Client: The target is an NlpC/P60 domain-containing protein from Bacillaceae: MNELISTAKSQQGTRYVWGGSTPKGFDCSGFIQYTHNKAGKDIPRLSSAGYYNRAQYVNNPEVGDLVFFENTYKSGISHMGIYLGGGDFIHAGSDGVEISNVSNPYWSKHFDGYKRFY

The starting minibinder is: DEVSEELRRRAREIMRSPEAMRALIERVKRSKNPELRGQLFALKIFLAFLERNGAAEVDKLIKNENGEYDEDDEDYVMFRFMLEPIARILRKL

The two are predicted to dock like this:
Amino acid sequence: MNELISTAKSQQGTRYVWGGSTPKGFDCSGFIQYTHNKAGKDIPRLSSAGYYNRAQYVNNPEVGDLVFFENTYKSGISHMGIYLGGGDFIHAGSDGVEISNVSNPYWSKHFDGYKRFY
Amino acid sequence: DEVSEELRRRAREIMRSPEAMRALIERVKRSKNPELRGQLFALKIFLAFLERNGAAEVDKLIKNENGEYDEDDEDYVMFRFMLEPIARILRKL
């Protein structure tokens, strides 16, 4: 969805704030809620694990799908982003909203899978 | 593998202080040890939590660290997970 991706990219550089879900600062799942709500999805505020449980695995991810990571600051699902293709994903990382790649050694080590909301 | 109670005590003291957490992050950034540097993301996330909630909230988590907890309590789950990695970093620095 072009609106989802354009909204996500418009937030590059926005700082990381624990529990944040607005352009004043995001955490990983707050960024997902904000971008999806701006694109008309109207989803509730959940943790990354909560969104994980509402999505299904896909083998061939498409732009706009979700990417999930595990065992970062907690055991189990702990981080997520929006897939951009070519292994790229946009997410609220510890240094702010940025584009990273699943082939990066850190993200590859923590990679869980690609999922899509039902 | 197993960390001393002194290292856990030192980790708790660092986890209550944004200044101490920033200093730890800077020491880890300067380390040549890739295992330590692989912890930077998680350390920065914990610092964001600490900056948002303050030392008093961390004190509550410390007081209850061996108690029963709700797995949906993201603050508690994150605290319990991070205590040992921080103590292990202190052992290796």

Consultant: Every structure and binding effect discussed here is a computed prediction, not a measurement.

Client: The binder's Ala42, in helix 3, rests against target Tyr73. Suppose A42V were present. Would binding be poorer?

Consultant: Yes, far poorer in the prediction. Valine touches target Thr72 and Tyr73, but binder Met82 loses its contact with Tyr73. The branched side chain probably crowds a tight spot.

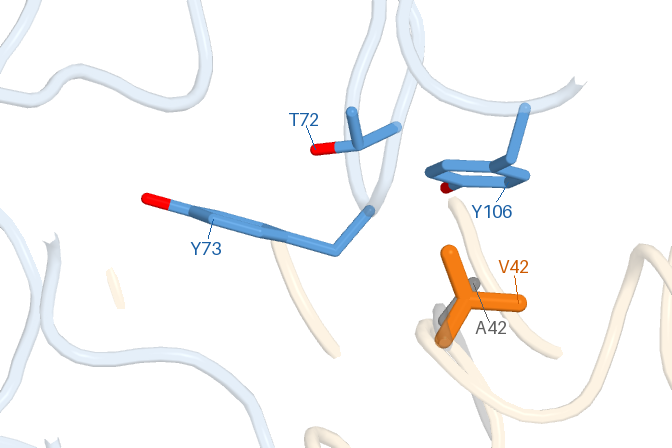
A42V is shown with the old side chain gray, the new one orange, and target Thr72, Tyr73 and Tyr106 blue. Only one of the repeated predictions is pictured each time, with dashes for its possible hydrogen bonds; the text follows the consensus of the predictions, so the two can differ.

Client: In the same helix, Phe41 nestles among target Thr72, His79, Gly93, Ser94, Tyr106 and Trp107, while Lys44 touches target Ser94 and forms a salt bridge with Asp95. Does F41Q+K44E make a better binder?

Consultant: No, a far worse one is predicted, with no reliable placement on the target. Losing aromatic packing and putting a negative charge near Asp95 could both hurt, but their effects cannot be separated.

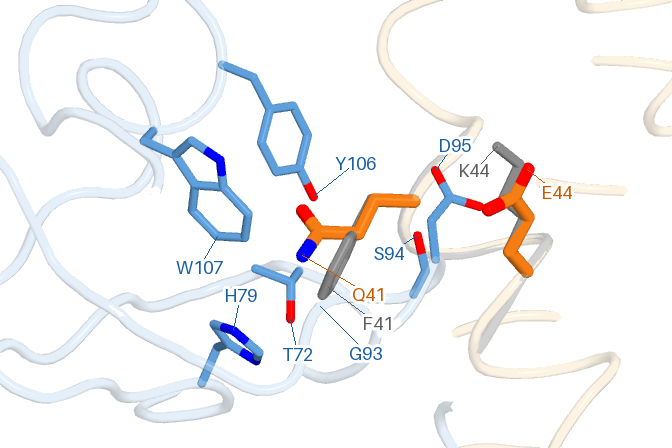
F41Q+K44E is overlaid on the reference pose, with target residues including Asp95, Tyr106 and Trp107.

Client: Binder Ile45, also in helix 3, contacts target Tyr16, Trp18, Tyr73 and Ser94. Does I45G leave binding intact?

Consultant: No, predicted binding is severely impaired, and no convincing complex emerges. Glycine likely leaves a hole among those aromatic rings and may loosen the helix.

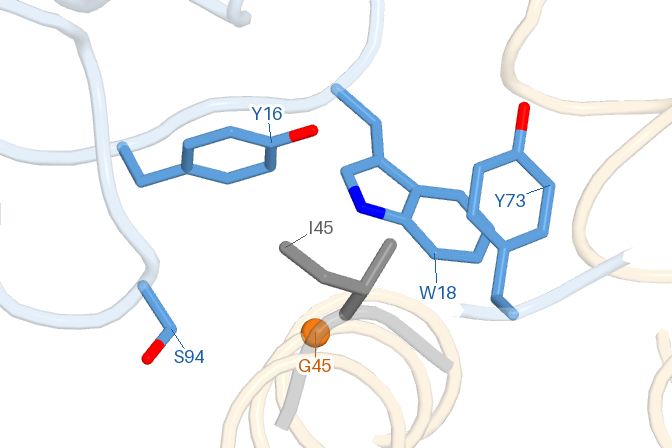
I45G is shown with target Tyr16, Trp18, Tyr73 and Ser94.

Client: Binder Ser4 lies in a loop without lasting target contact, and Phe41 fills the pocket by target Tyr106 and Trp107. What happens if I introduce S4E+F41E?

Consultant: Predicted binding drops sharply, and the binder's position becomes uncertain. Burying a charge in that aromatic pocket is the likely problem, though neither change appears alone.

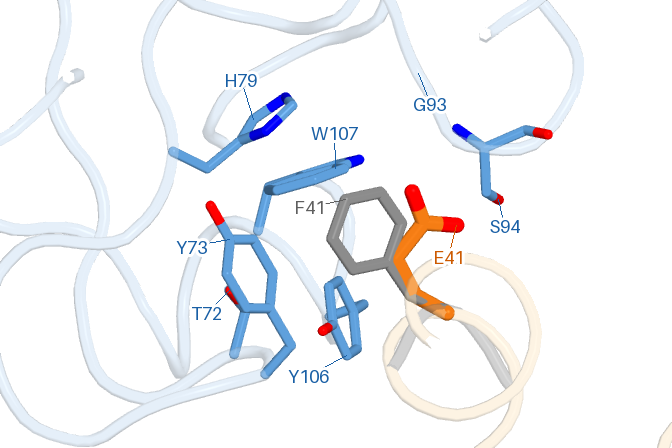
F41E is overlaid on the reference pose, with target residues including His79, Tyr106 and Trp107.

Client: Suppose A42G were present, removing the binder methyl group that meets target Tyr73. Would this be a poorer binder?

Consultant: No, a better one by prediction, and it becomes the reference. Gly42 only grazes target Thr72, Tyr73 and Tyr106. Binder Phe81 gains contact with target Asn71, while binder Asp75 loses its hydrogen bond to target Trp18. Glycine beating alanine, and alanine beating valine, suggests that less bulk lets the helix seat better.

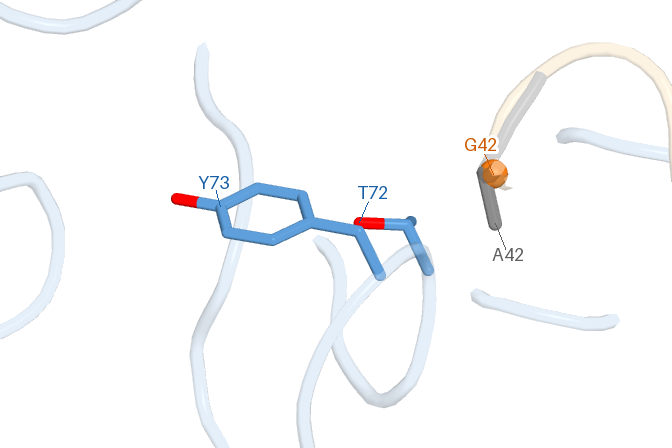
A42G is shown with target Thr72 and Tyr73.

Client: Binder Arg80, in helix 5, has no persistent target contact. Does R80E improve binding?

Consultant: No, predicted binding is about the same, so the reference stands. Glutamate also finds no partner, which may be why the charge reversal matters little.

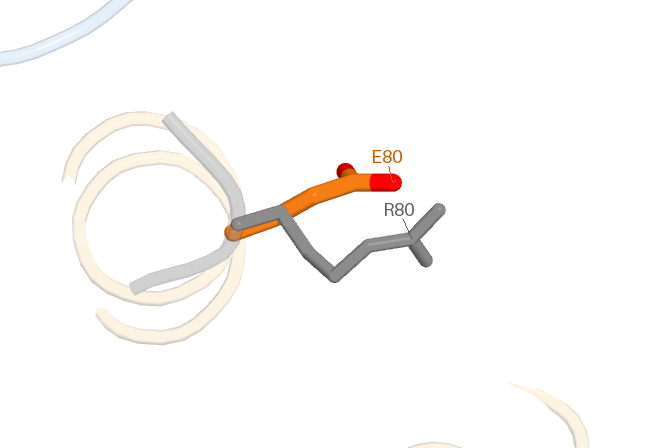
R80E is shown, with no target residue near enough to draw.

Client: Does F41H, at the binder ring lodged between target Thr72, His79, Gly93, Ser94, Tyr106 and Trp107, preserve binding?

Consultant: No, it impairs modelled binding. Histidine keeps Thr72, Tyr106 and Trp107 but loses the rest. A smaller, more polar ring seems to fill the pocket less well.

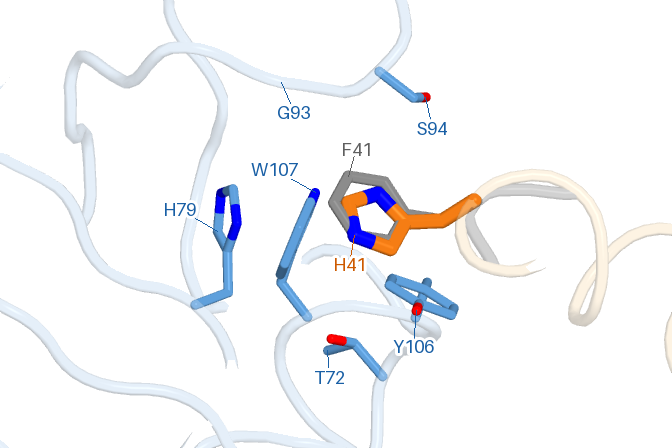
F41H is shown with target residues including Thr72, His79, Tyr106 and Trp107.

Client: In binder helix 5, Asp75 now just brushes target Trp18, and Tyr76 has no regular target partner. What happens with D75E+Y76D?

Consultant: Predicted binding increases, and this variant becomes the reference, retaining A42G. Glu75 still only brushes Trp18, and Asp76 stays unengaged. The contacts do not explain the gain, and neither change can be credited alone.

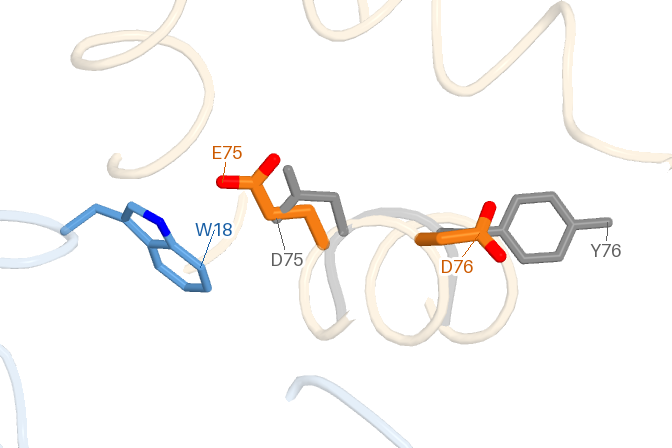
D75E+Y76D is shown with target Trp18.

Client: Suppose F41M replaced the binder ring that spans the pocket from target Ser94 to Trp107. Would binding be poorer?

Consultant: Yes, it is expected to be. Methionine reaches target His79, Tyr106 and Trp107 but misses Thr72, Gly93 and Ser94. Hydrophobicity alone seems insufficient without phenylalanine's broad, flat shape.

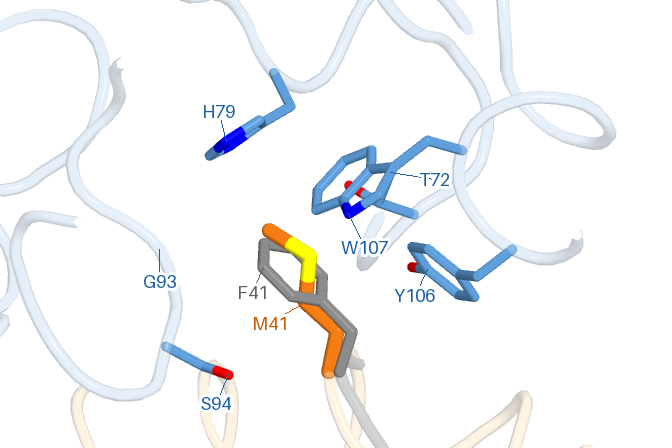
F41M is shown with target residues including His79, Ser94, Tyr106 and Trp107.

Client: Binder Phe49, in helix 3, leans on target Trp18. Does F49L make a better binder?

Consultant: No, a worse one, as modelled. Leucine still meets Trp18, and binder Glu75 gains packing and a hydrogen bond there. However, binder Phe81 and Met82 lose target Asn71 and Tyr73, respectively. The smaller side chain may shift how helix 5 sits.

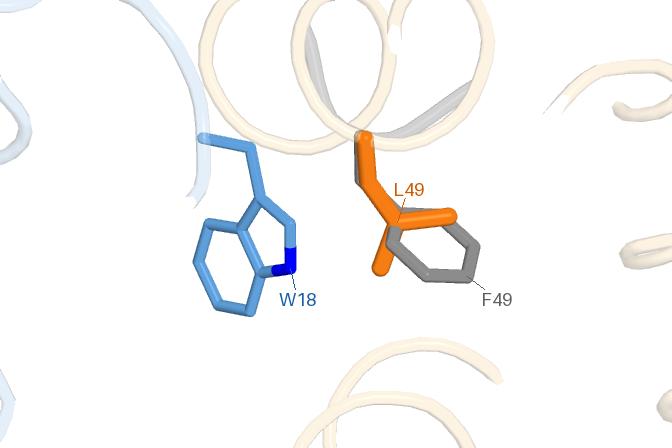
F49L is shown with target Trp18.

Client: Binder Pro85, in helix 5, does not consistently touch the target. Does P85V leave binding intact?

Consultant: Yes, predicted binding is essentially untouched. Valine makes no lasting contact either, and the change is not kept.

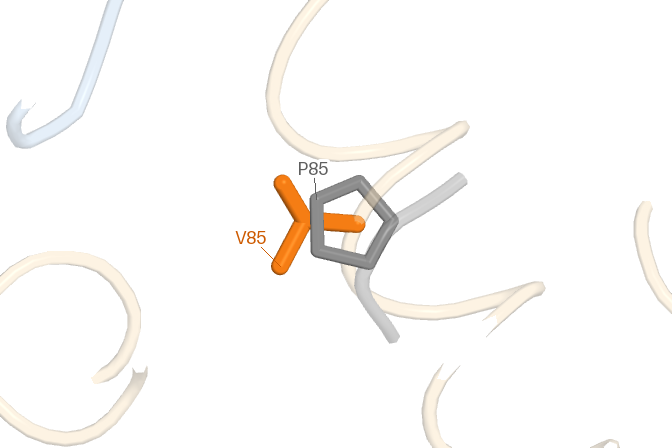
P85V is shown, with no target residue close enough to include.

Client: Binder Asn53, in helix 3, skims target Trp18, while Phe81, in helix 5, lies against target Asn71, Tyr73, Lys74 and Ser75. What happens if I introduce N53F+F81I?

Consultant: Computed binding falls steeply, with no dependable bound arrangement. Isoleucine may cover that target loop poorly, or the new phenylalanine may crowd Trp18; either or both could be responsible.

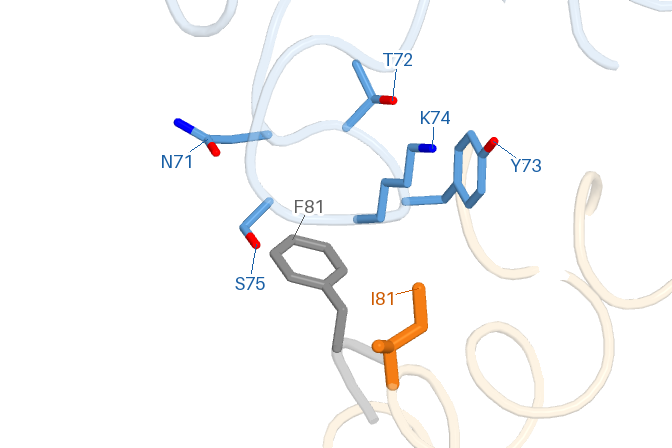
F81I is shown with target Asn71, Thr72, Tyr73, Lys74 and Ser75.

Client: In binder helix 5, Glu75 grazes target Trp18, and Met78 contacts both Trp18 and Tyr73. With E75Y+M78H, would binding be poorer?

Consultant: Yes, much poorer by prediction. Both new residues keep the same partners, so contacts alone do not explain it. Polar histidine might suit those rings less than methionine does, but its effect is not isolated.

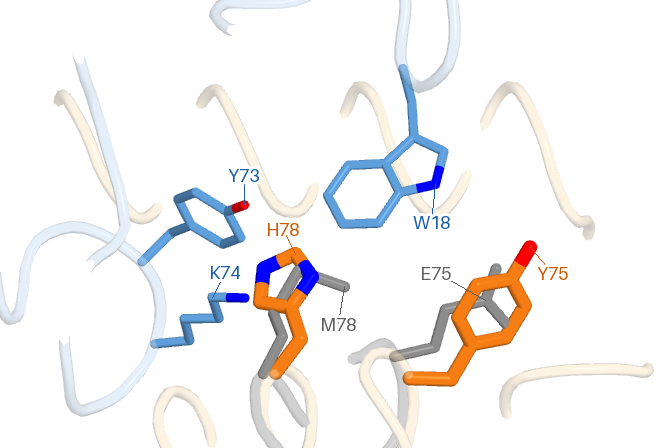
E75Y+M78H is shown with target Trp18, Tyr73 and Lys74.

Client: Binder Glu74, in helix 5, rests against the target's Lys74. Does E74K make a better binder?

Consultant: No, the prediction is about the same, and the reference stays. The new lysine still touches the target's lysine. Tolerating like charges suggests that the salt bridge found here in the starting design is dispensable.

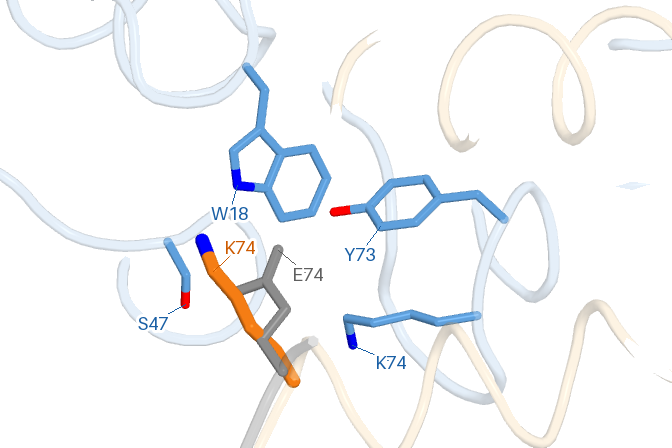
E74K is shown with target Trp18, Ser47, Tyr73 and Lys74.

Client: Binder Ile45 sits among target Tyr16, Trp18, Tyr73 and Ser94, and binder Glu74 beside target Lys74. Does binding survive I45W+E74D?

Consultant: No, it is predicted to suffer badly, and the binder has no well-defined position. Tryptophan probably overfills the space. Position 74 tolerates lysine, though that does not rule out harm from aspartate.

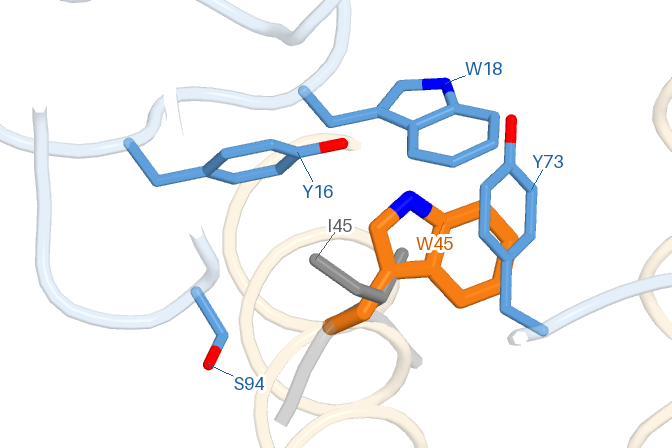
I45W is overlaid on the reference pose, with target Tyr16, Trp18, Tyr73 and Ser94.

Client: Binder Arg30, in helix 2, lacks a stable target contact. What happens with R30A?

Consultant: Predicted binding stays put, as does the reference. Alanine is likewise unengaged, and binder Glu74 loses touch with target Lys74 at no evident cost.

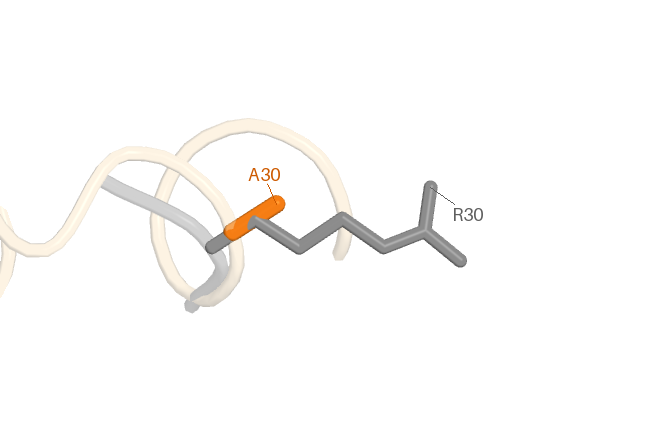
R30A is shown, with no target residue within drawing range.

Client: Binder Ile89, in helix 5, also has no sustained target contact. Would I89V make a poorer binder?

Consultant: No, it is predicted to be about as good, and is not adopted. Valine also stays off the interface, where a small trim probably matters little.

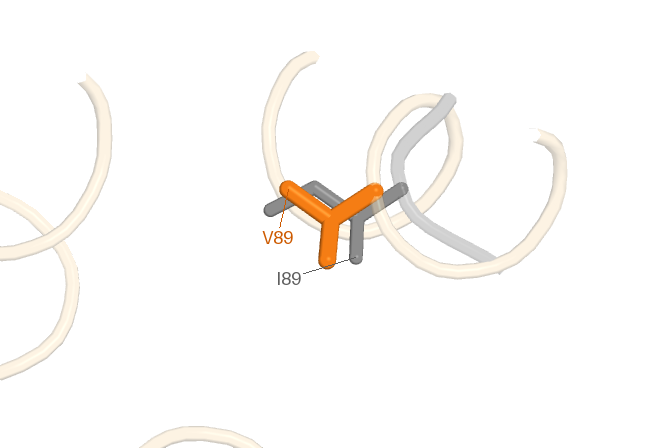
I89V is shown, with no target residue near enough to appear.

Client: Which design is best overall?

Consultant: The one carrying A42G+D75E+Y76D, which has a confidently modelled interface and better predicted binding than the start: DEVSEELRRRAREIMRSPEAMRALIERVKRSKNPELRGQLFGLKIFLAFLERNGAAEVDKLIKNENGEYDEDDEEDVMFRFMLEPIARILRKL

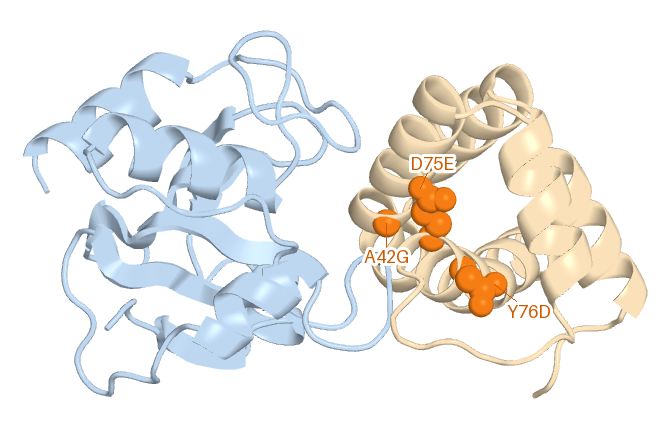
The final complex shows the target in pale blue and the binder in pale orange, with side chains that differ from the start as orange spheres.

Client: What does this target want from a binder?

Consultant: The predictions favor closely fitted hydrophobic side chains against its aromatic residues. On binder helix 3, that means phenylalanine at 41 for the pocket by target Tyr106 and Trp107, tiny glycine at 42, medium-sized isoleucine at 45, and phenylalanine at 49 against target Trp18. Binder Lys44 retains a salt bridge to target Asp95.

On helix 5, the favored design keeps Met78, Phe81 and Met82 around target Tyr73, although their individual importance, like that of Lys44, is unresolved. Binder Glu75 and Asp76 are favored as a pair, while the single changes at 30, 74, 80, 85 and 89 make little difference.

The predictions argue against polar or flexible replacements at 41, added bulk at 42, extremes of size at 45, and trading the ring at 49 for leucine.